# Nanobody substitutions against a Bacillales NADPH-dependent FMN reductase

The surface covered by this nanobody centered on a helix of the target, an NADPH-dependent FMN reductase from Bacillales, along with the loop that follows it and neighboring helical residues. Nothing here came from a binding experiment: the structures and outcomes alike were computed.

Target sequence: MRLLGLSGSLTPRSKTYIAVEQALTFAKAYDASVATDLISLRDYKLSFCDGRDPKLYEGDTKQVIQKIENADALIVGTPVYRGSYTGALKNVFDLIPNGALEGKVVGLIATGGTYHHFLAIEHQLKPLFGFFRAHVVPGTVYAHNDHYSDKRLVDPDVIERLRRLGEDVVRLQYAIGGGLAGAEAPPIPRKALKR

Starting nanobody: QVQLVESGGGLVQAGGSLRLSCAASGFTVSNYQMAWYRQAPGKEREWVAAINYKDGTKRYADSVKGRFTISRDNAKNTVYLQMNSLKPEDTAVYYCNVLGLDSSLRIYDYWGQGTQVTVSA

Predicted complex (target, then binder):
Amino acid sequence: MRLLGLSGSLTPRSKTYIAVEQALTFAKAYDASVATDLISLRDYKLSFCDGRDPKLYEGDTKQVIQKIENADALIVGTPVYRGSYTGALKNVFDLIPNGALEGKVVGLIATGGTYHHFLAIEHQLKPLFGFFRAHVVPGTVYAHNDHYSDKRLVDPDVIERLRRLGEDVVRLQYAIGGGLAGAEAPPIPRKALKR
Amino acid sequence: QVQLVESGGGLVQAGGSLRLSCAASGFTVSNYQMAWYRQAPGKEREWVAAINYKDGTKRYADSVKGRFTISRDNAKNTVYLQMNSLKPEDTAVYYCNVLGLDSSLRIYDYWGQGTQVTVSA
Repeated sequence: MRLLGLSGSLTPRSKTYIAVEQALTFAKAYDASVATDLISLRDYKLSFCDGRDPKLYEGDTKQVIQKIENADALIVGTPVYRGSYTGALKNVFDLIPNGALEGKVVGLIATGGTYHHFLAIEHQLKPLFGFFRAHVVPGTVYAHNDHYSDKRLVDPDVIERLRRLGEDVVRLQYAIGGGLAGAEAPPIPRKALKR
Repeated sequence: QVQLVESGGGLVQAGGSLRLSCAASGFTVSNYQMAWYRQAPGKEREWVAAINYKDGTKRYADSVKGRFTISRDNAKNTVYLQMNSLKPEDTAVYYCNVLGLDSSLRIYDYWGQGTQVTVSA
């Protein structure tokens, strides 16, 4: 299976990137057949979504869309900015086709300096993946600034939670096989909406 | 000291068979995931097969499914790759790998030196 890490931070070697990288490593340690890749949004010059057909984007935007479409599962990480996920990450989800995550498994990671944000960030991320008809693995991992030292994760509880997340993404993907998408949204005729 | 020593490579004609061996020391193969990788000239190393330590579940890359079989012999602390119906595109250096976590959740990731497999038309 193909497992894609997505780090929504724009800072160099961010705490988010480190946590996503660690979860990917644990997934591969669990099952060597997992092919991992990691997108750090810092490394890409993405277009802002302007409502065009996703097939029409070029360059880095096209590459990121294709990597997401080709993945069987994702681990998505974001720093908490003003109680929410990053604008850069939201723009990725505005750019991809509506069907890009359908039936896929997603693990979630958040990083921040304030323990109050744990539940708020999970509440904001889960409905986003609900729109895409994706399966979010239970147990979103939160990593606080205090869990790091010298650009490394050092907190044993966070490391164990990242191990569980990486393994459970792989286990859930194999259990469902990518074919469970739920009921389709009802169509809304464009002629009836009259502008 | 962890050591992995591959053997059984060589030259074989297309349609032939080889059995690769990976003799392990410094750990017990049944406690870890064991895998085979290969690297063709000018290409990146790619995963070929793995055997899970818990239940012995075997997984294969699509390019080798039905032709290759991974196995282990716990008494000899050795992992095998039986390669049947070999094709010229199977030509590569084959590597044995152990991957897992120790009791302290540290990554346990070691590689052998590789064995050359060459498949002639």

Numbering is sequential along each chain, not by an antibody scheme. At the start, the binder's CDR3 lay against target Thr25, Phe26, Lys28 and Ala29 in the helix and reached Ile159 and Arg163. Binder Gln33, Trp47 and Arg59 covered the target loop from Asp31 to Ser33. Each variant was built on and compared with the best design so far, called the reference.

## 1. L99F

Binder Leu99, in CDR3, packed against target Lys28 and Ala29. With phenylalanine there, predicted affinity increased, and this variant became the reference. The ring kept both partners and may have covered the helix more fully. Elsewhere, binder Leu105 gained contact with target Phe26, while binder Gln33 lost its hydrogen bonds to the target backbone.

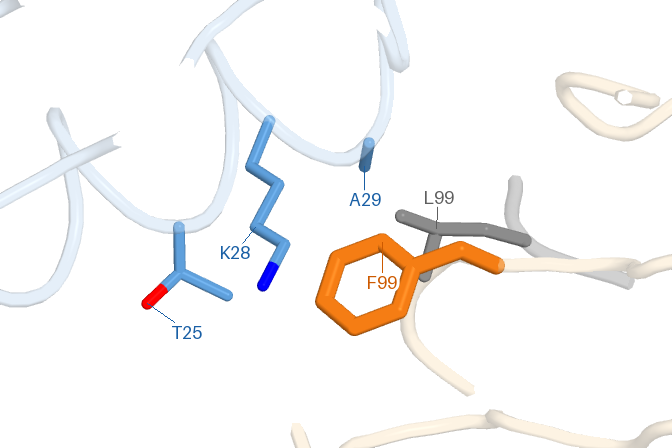
L99F beside target Thr25, Lys28 and Ala29, with the old side chain in gray, the new one in orange and the target in blue. Throughout, dashed lines are the polar contacts of just the one model drawn; the discussion ignores those that don't recur across predictions.

## 2. F99Y

This substitution added a hydroxyl to binder Phe99, the ring resting on target Lys28 and Ala29. Predicted affinity was essentially unchanged, so the reference stayed. Tyrosine touched the same residues, and its hydroxyl apparently added nothing useful.

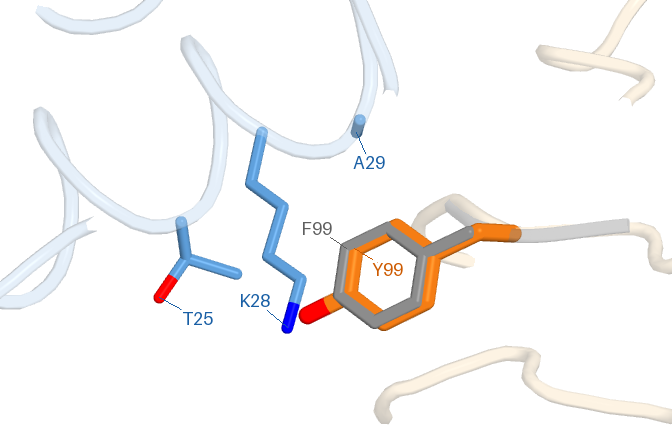
F99Y with target Thr25, Lys28 and Ala29.

## 3. R59K

Binder Arg59, in CDR2, formed a salt bridge with target Asp31 and lay against Tyr174. Lysine was strongly disfavored by the calculation, which found no reliable binding arrangement. The charge was preserved, so this particular reference may have depended on arginine's reach or flat guanidinium group.

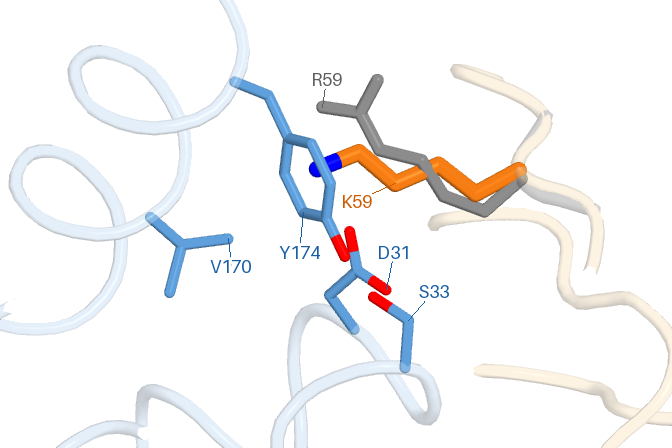
R59K overlaid on the reference pose, near target Asp31, Ser33 and Tyr174.

## 4. N52E

Binder Asn52, in CDR2, rested on target Tyr30 and hydrogen-bonded to its backbone. Predicted affinity was lower with glutamate. The new residue only grazed the stretch from Ala29 to Ala32, and binder Tyr53 lost its hydrogen bond to target Glu167. Glutamate's side chain cannot donate to a backbone carbonyl, and its charge probably sat poorly near target Asp31.

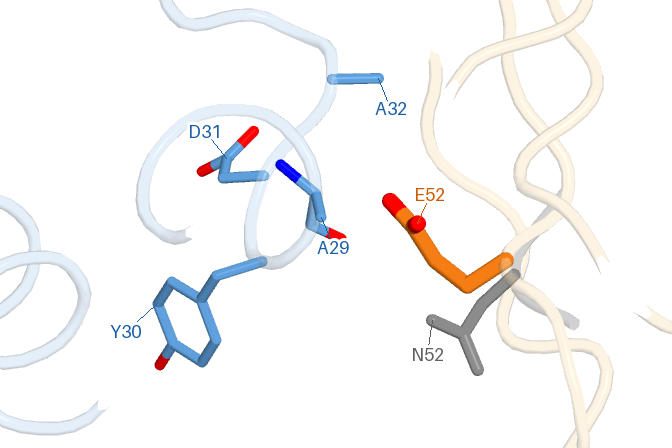
N52E beside target Ala29 through Ala32, with the reference overlaid on the new pose.

## 5. Y53S, F99I, G100R and L105G

Binder Tyr53 hydrogen-bonded to target Glu167, Phe99 covered Lys28 and Ala29, Gly100 brushed Ala29, and Leu105 packed on Phe26 and Ile159. Replacing all four sharply decreased predicted affinity and left the complex uncertain. Lost packing, a lost hydrogen bond or crowding by arginine could each have contributed.

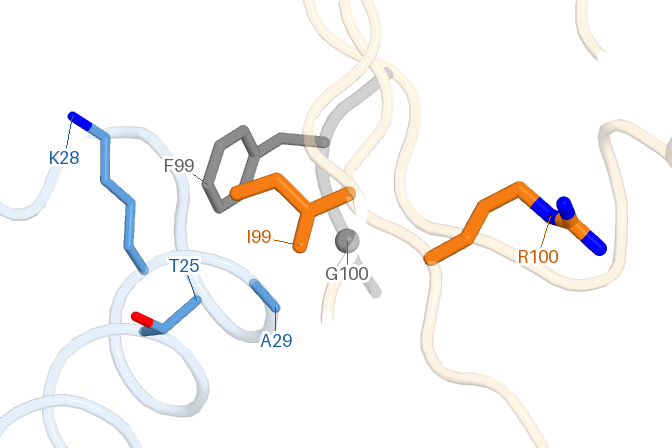
F99I and G100R near target Thr25, Lys28 and Ala29.

## 6. Y53K

Here lysine alone replaced binder Tyr53, the CDR2 partner of target Glu167. Predicted affinity was much lower, with no dependable placement of the binder. Although lysine could in principle pair with glutamate, this pose may have needed the rigid ring to position a hydrogen bond donor.

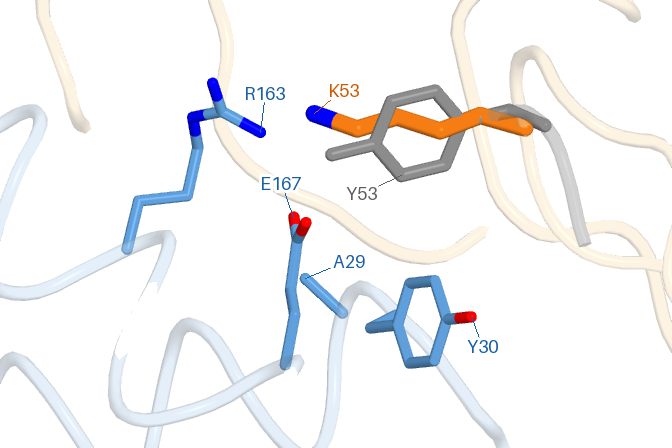
Y53K overlaid on the reference pose, near target Tyr30, Arg163 and Glu167.

## 7. L105G

Binder Leu105, in CDR3, lay on the hydrophobic pair of target Phe26 and Ile159. The calculation heavily disfavored glycine and gave no settled complex. Removing the side chain likely uncovered that patch and loosened the loop. This substitution could by itself have accounted for the result of variant 5.

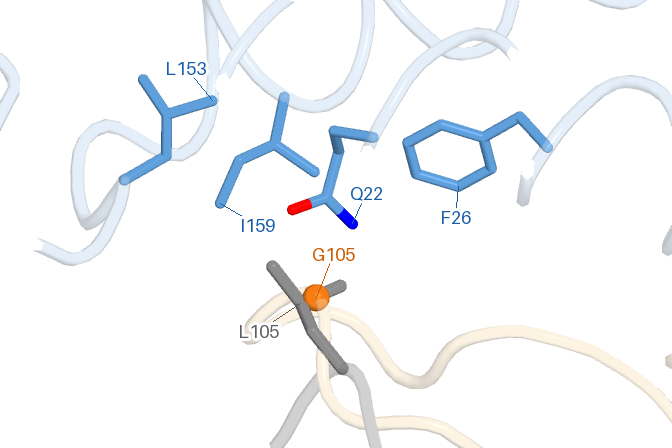
L105G with target Gln22, Phe26, Leu153 and Ile159.

## 8. Q33K

Binder Gln33, in CDR1, nestled against target Tyr30, Asp31 and Ala32. Lysine decreased predicted affinity steeply, and the binding mode became unclear. Despite the nearby aspartate, this close-fitting site seemed better suited to a neutral amide than to a charge.

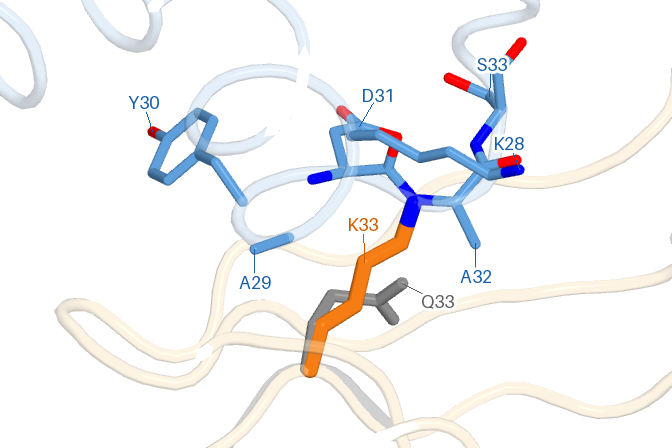
Q33K overlaid on the reference pose, beside target Lys28 through Ser33.

## 9. L105R

Arginine took the place of binder Leu105 over target Phe26 and Ile159. Predicted affinity was far lower, again without a trustworthy pose. Taken with the glycine result, this suggested that the patch needed nonpolar bulk, which a long charged side chain supplied poorly.

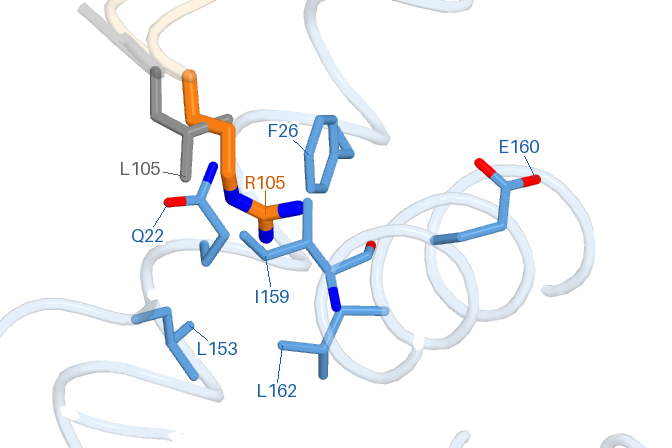
L105R overlaid on the reference pose, near target Phe26, Ile159 and Glu160.

## 10. A50S

Binder Ala50, in CDR2, made only glancing contact with target Ala32. Serine was favored by the calculation and entered the reference. It lay loosely beside target Asp31, Ala32 and Ser33. A small hydroxyl may suit that polar loop, but no clear new interaction explained the gain.

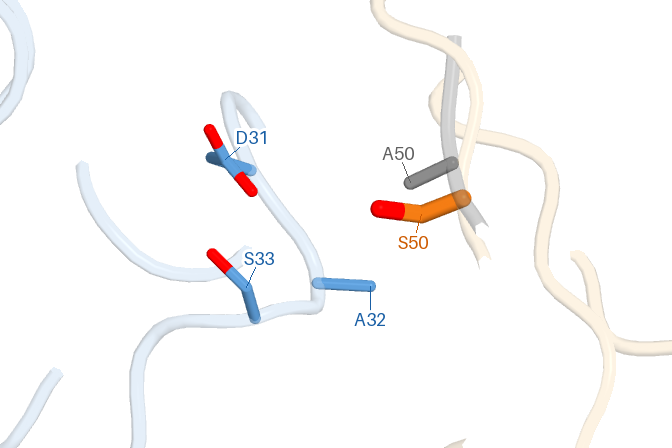
A50S beside target Asp31, Ala32 and Ser33.

## 11. I107A

Binder Ile107, in CDR3, by now only skimmed target Thr25. Shortening it to alanine decreased predicted affinity, so isoleucine stayed. Alanine made the same marginal contact, leaving the cause unclear.

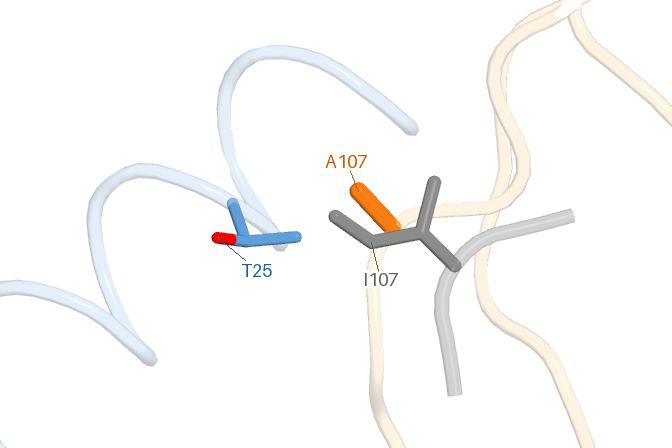
I107A next to target Thr25.

## 12. R59K, F99I, S104Y and I107A

Binder Arg59 paired with target Asp31 and touched Ser33 and Tyr174, while Phe99 rested on Lys28 and Ala29. Binder Ser104 had no consistent partner, and Ile107 skimmed target Thr25. With the four substitutions together, predicted affinity was higher, and all were carried forward.

The binder shifted on the target. Its Lys59 kept the Asp31 salt bridge and hydrogen-bonded to Ser33, Ile99 extended its packing to Thr25, and Tyr104 reached Val154. Binder Ala107 settled against Thr25 and Phe26, with its backbone hydrogen-bonded to Gln22. Binder Gln33 and Tyr37 gained hydrogen bonds to the target backbone, while Asn52 let go of Tyr30.

R59K and I107A had each been disfavored alone, so the new pose probably changed what those positions needed. No single substitution could be credited.

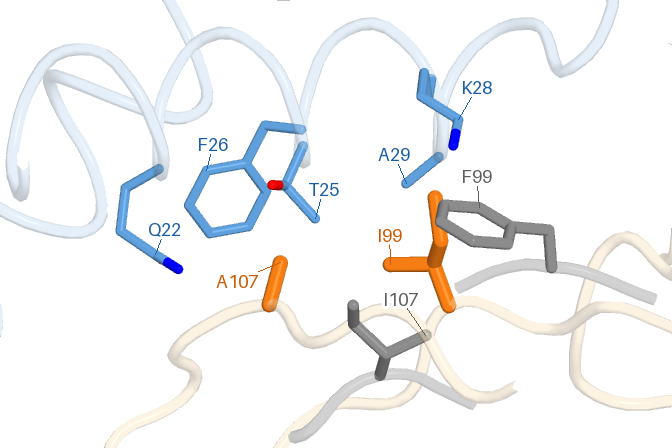
F99I and I107A along target Gln22, Thr25, Phe26, Lys28 and Ala29.

## 13. L101I

Binder Leu101, in CDR3, was in slight contact with target Phe26. Isoleucine increased predicted affinity, giving a new reference. The contact remained slight and did not explain the result, though branching closer to the backbone might have steadied the loop.

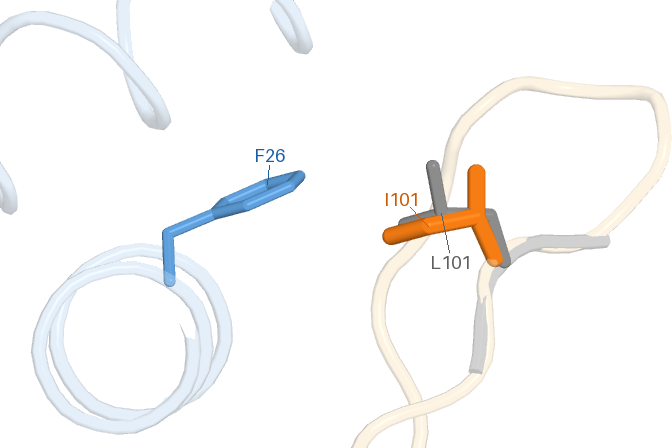
L101I near target Phe26.

## 14. A107D

Binder Ala107 sat against target Thr25 and Phe26, its backbone bonded to Gln22. Aspartate was strongly disfavored by the calculation, and no convincing complex emerged. Pressing a carboxylate against this partly nonpolar surface would likely cost it water without supplying a compensating charge.

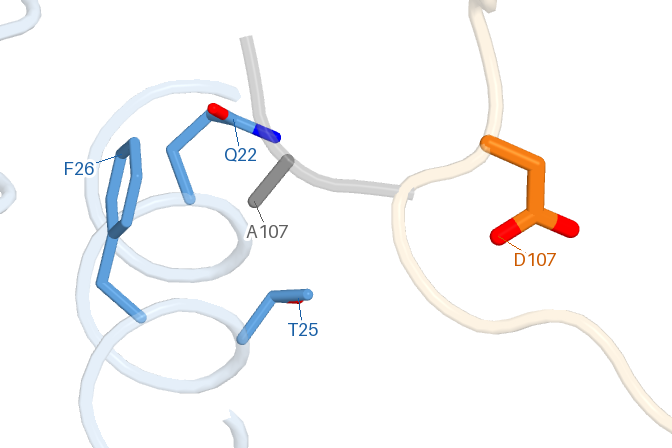
A107D overlaid on the reference pose, by target Gln22, Thr25 and Phe26.

## 15. K59H

Binder Lys59 held target Asp31 through a salt bridge and Ser33 through a hydrogen bond. With histidine, predicted affinity decreased greatly. His59 hydrogen-bonded to Asp31 and touched Tyr174, but the pose moved, and binder Gln33 lost its bonds to the target backbone. A shorter, mostly neutral side chain was probably a poor replacement for the ion pair.

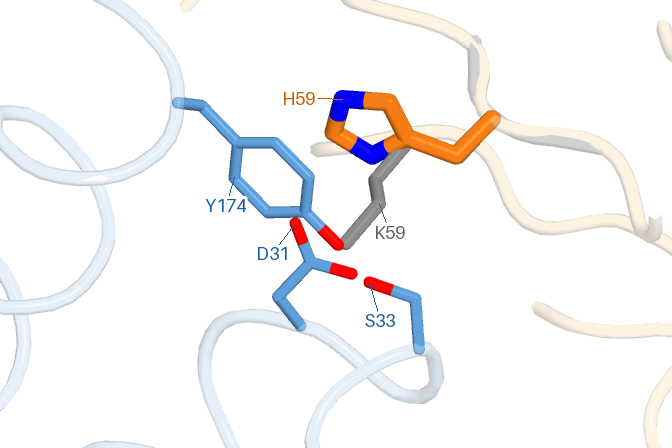
K59H near target Asp31, Ser33 and Tyr174, with the reference overlaid on the new pose.

## 16. Q33F, K59S, R106F and A107H

Binder Gln33 hydrogen-bonded to the backbone of target Lys28, Ala29 and Ala32, and Lys59 engaged Asp31 and Ser33. Binder Arg106 packed on target Arg152, Leu153 and Ile159 and bonded to the Leu153 backbone, despite the like charge of Arg152. Binder Ala107 met Gln22, Thr25 and Phe26.

Predicted affinity was far lower for the combination, whose placement was unresolved. Several polar anchors were removed and bulky rings added at once, so their individual effects could not be separated.

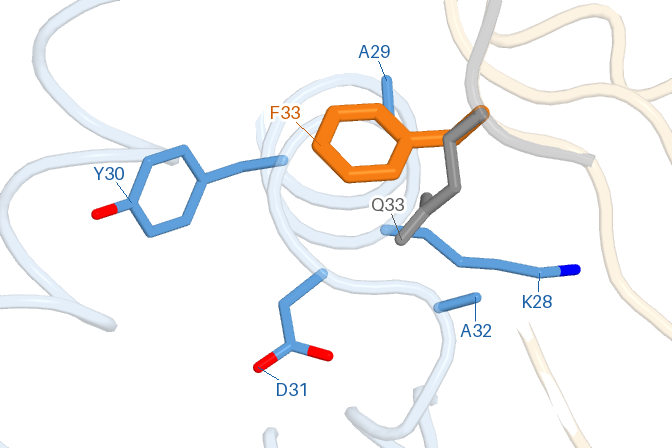
Q33F overlaid on the reference pose, beside target Lys28 through Ala32.

## 17. A35I

Binder Ala35, in CDR1, lightly touched target Ala32. Isoleucine caused a large decrease in predicted affinity, with no well-defined complex. The branched side chain probably crowded the target loop or neighboring binder residues.

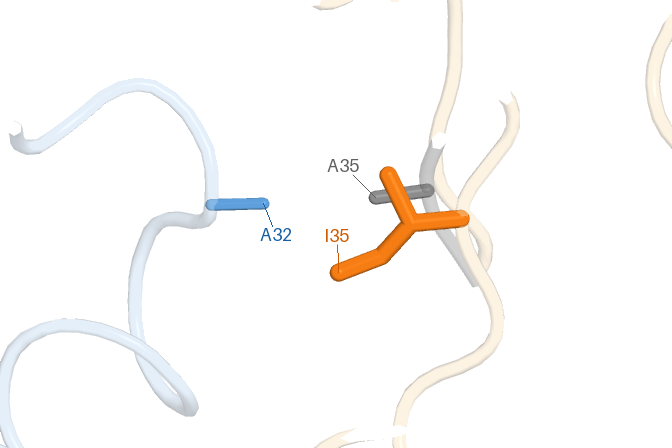
A35I next to target Ala32.

## The best design and what the target wants

Variant 13 was the best overall, carrying A50S, R59K, L99I, L101I, S104Y and I107A. Its interface was modelled with confidence, and its predicted affinity was much higher than that of the starting nanobody.

Final nanobody: QVQLVESGGGLVQAGGSLRLSCAASGFTVSNYQMAWYRQAPGKEREWVASINYKDGTKKYADSVKGRFTISRDNAKNTVYLQMNSLKPEDTAVYYCNVIGIDSYLRAYDYWGQGTQVTVSA

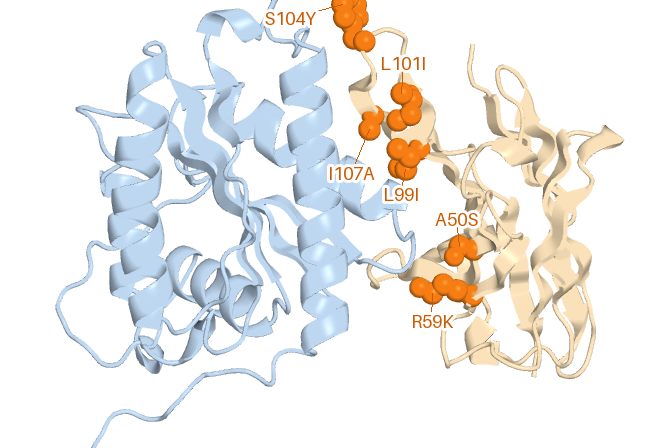
The final complex, with the target in pale blue, the binder in pale orange and side chains that differ from the start as orange spheres.

Around the end of the target helix and its loop, the predictions favored precise polar contacts. Binder Gln33 and Tyr37 hydrogen-bonded to the target backbone, Trp47 covered Ala32 and Ser33, and small side chains suited binder positions 35 and 50. Target Asp31 was best met by a long cation at position 59, with the choice of arginine or lysine depending on the rest of the design.

Along the helix, the predictions favored hydrophobic packing from binder position 99 and, in the final pose, alanine at 107. Binder Asp109 paired with target Lys28, while Tyr104 and Arg106 covered the loop from Arg152 to Val154, though these contacts were never tested singly.

The calculation disfavored lysine at binder position 33, aspartate at 107, histidine at 59 and added bulk at 35. In the earlier pose it also disfavored glutamate at 52, lysine at 53, and glycine or arginine in place of Leu105.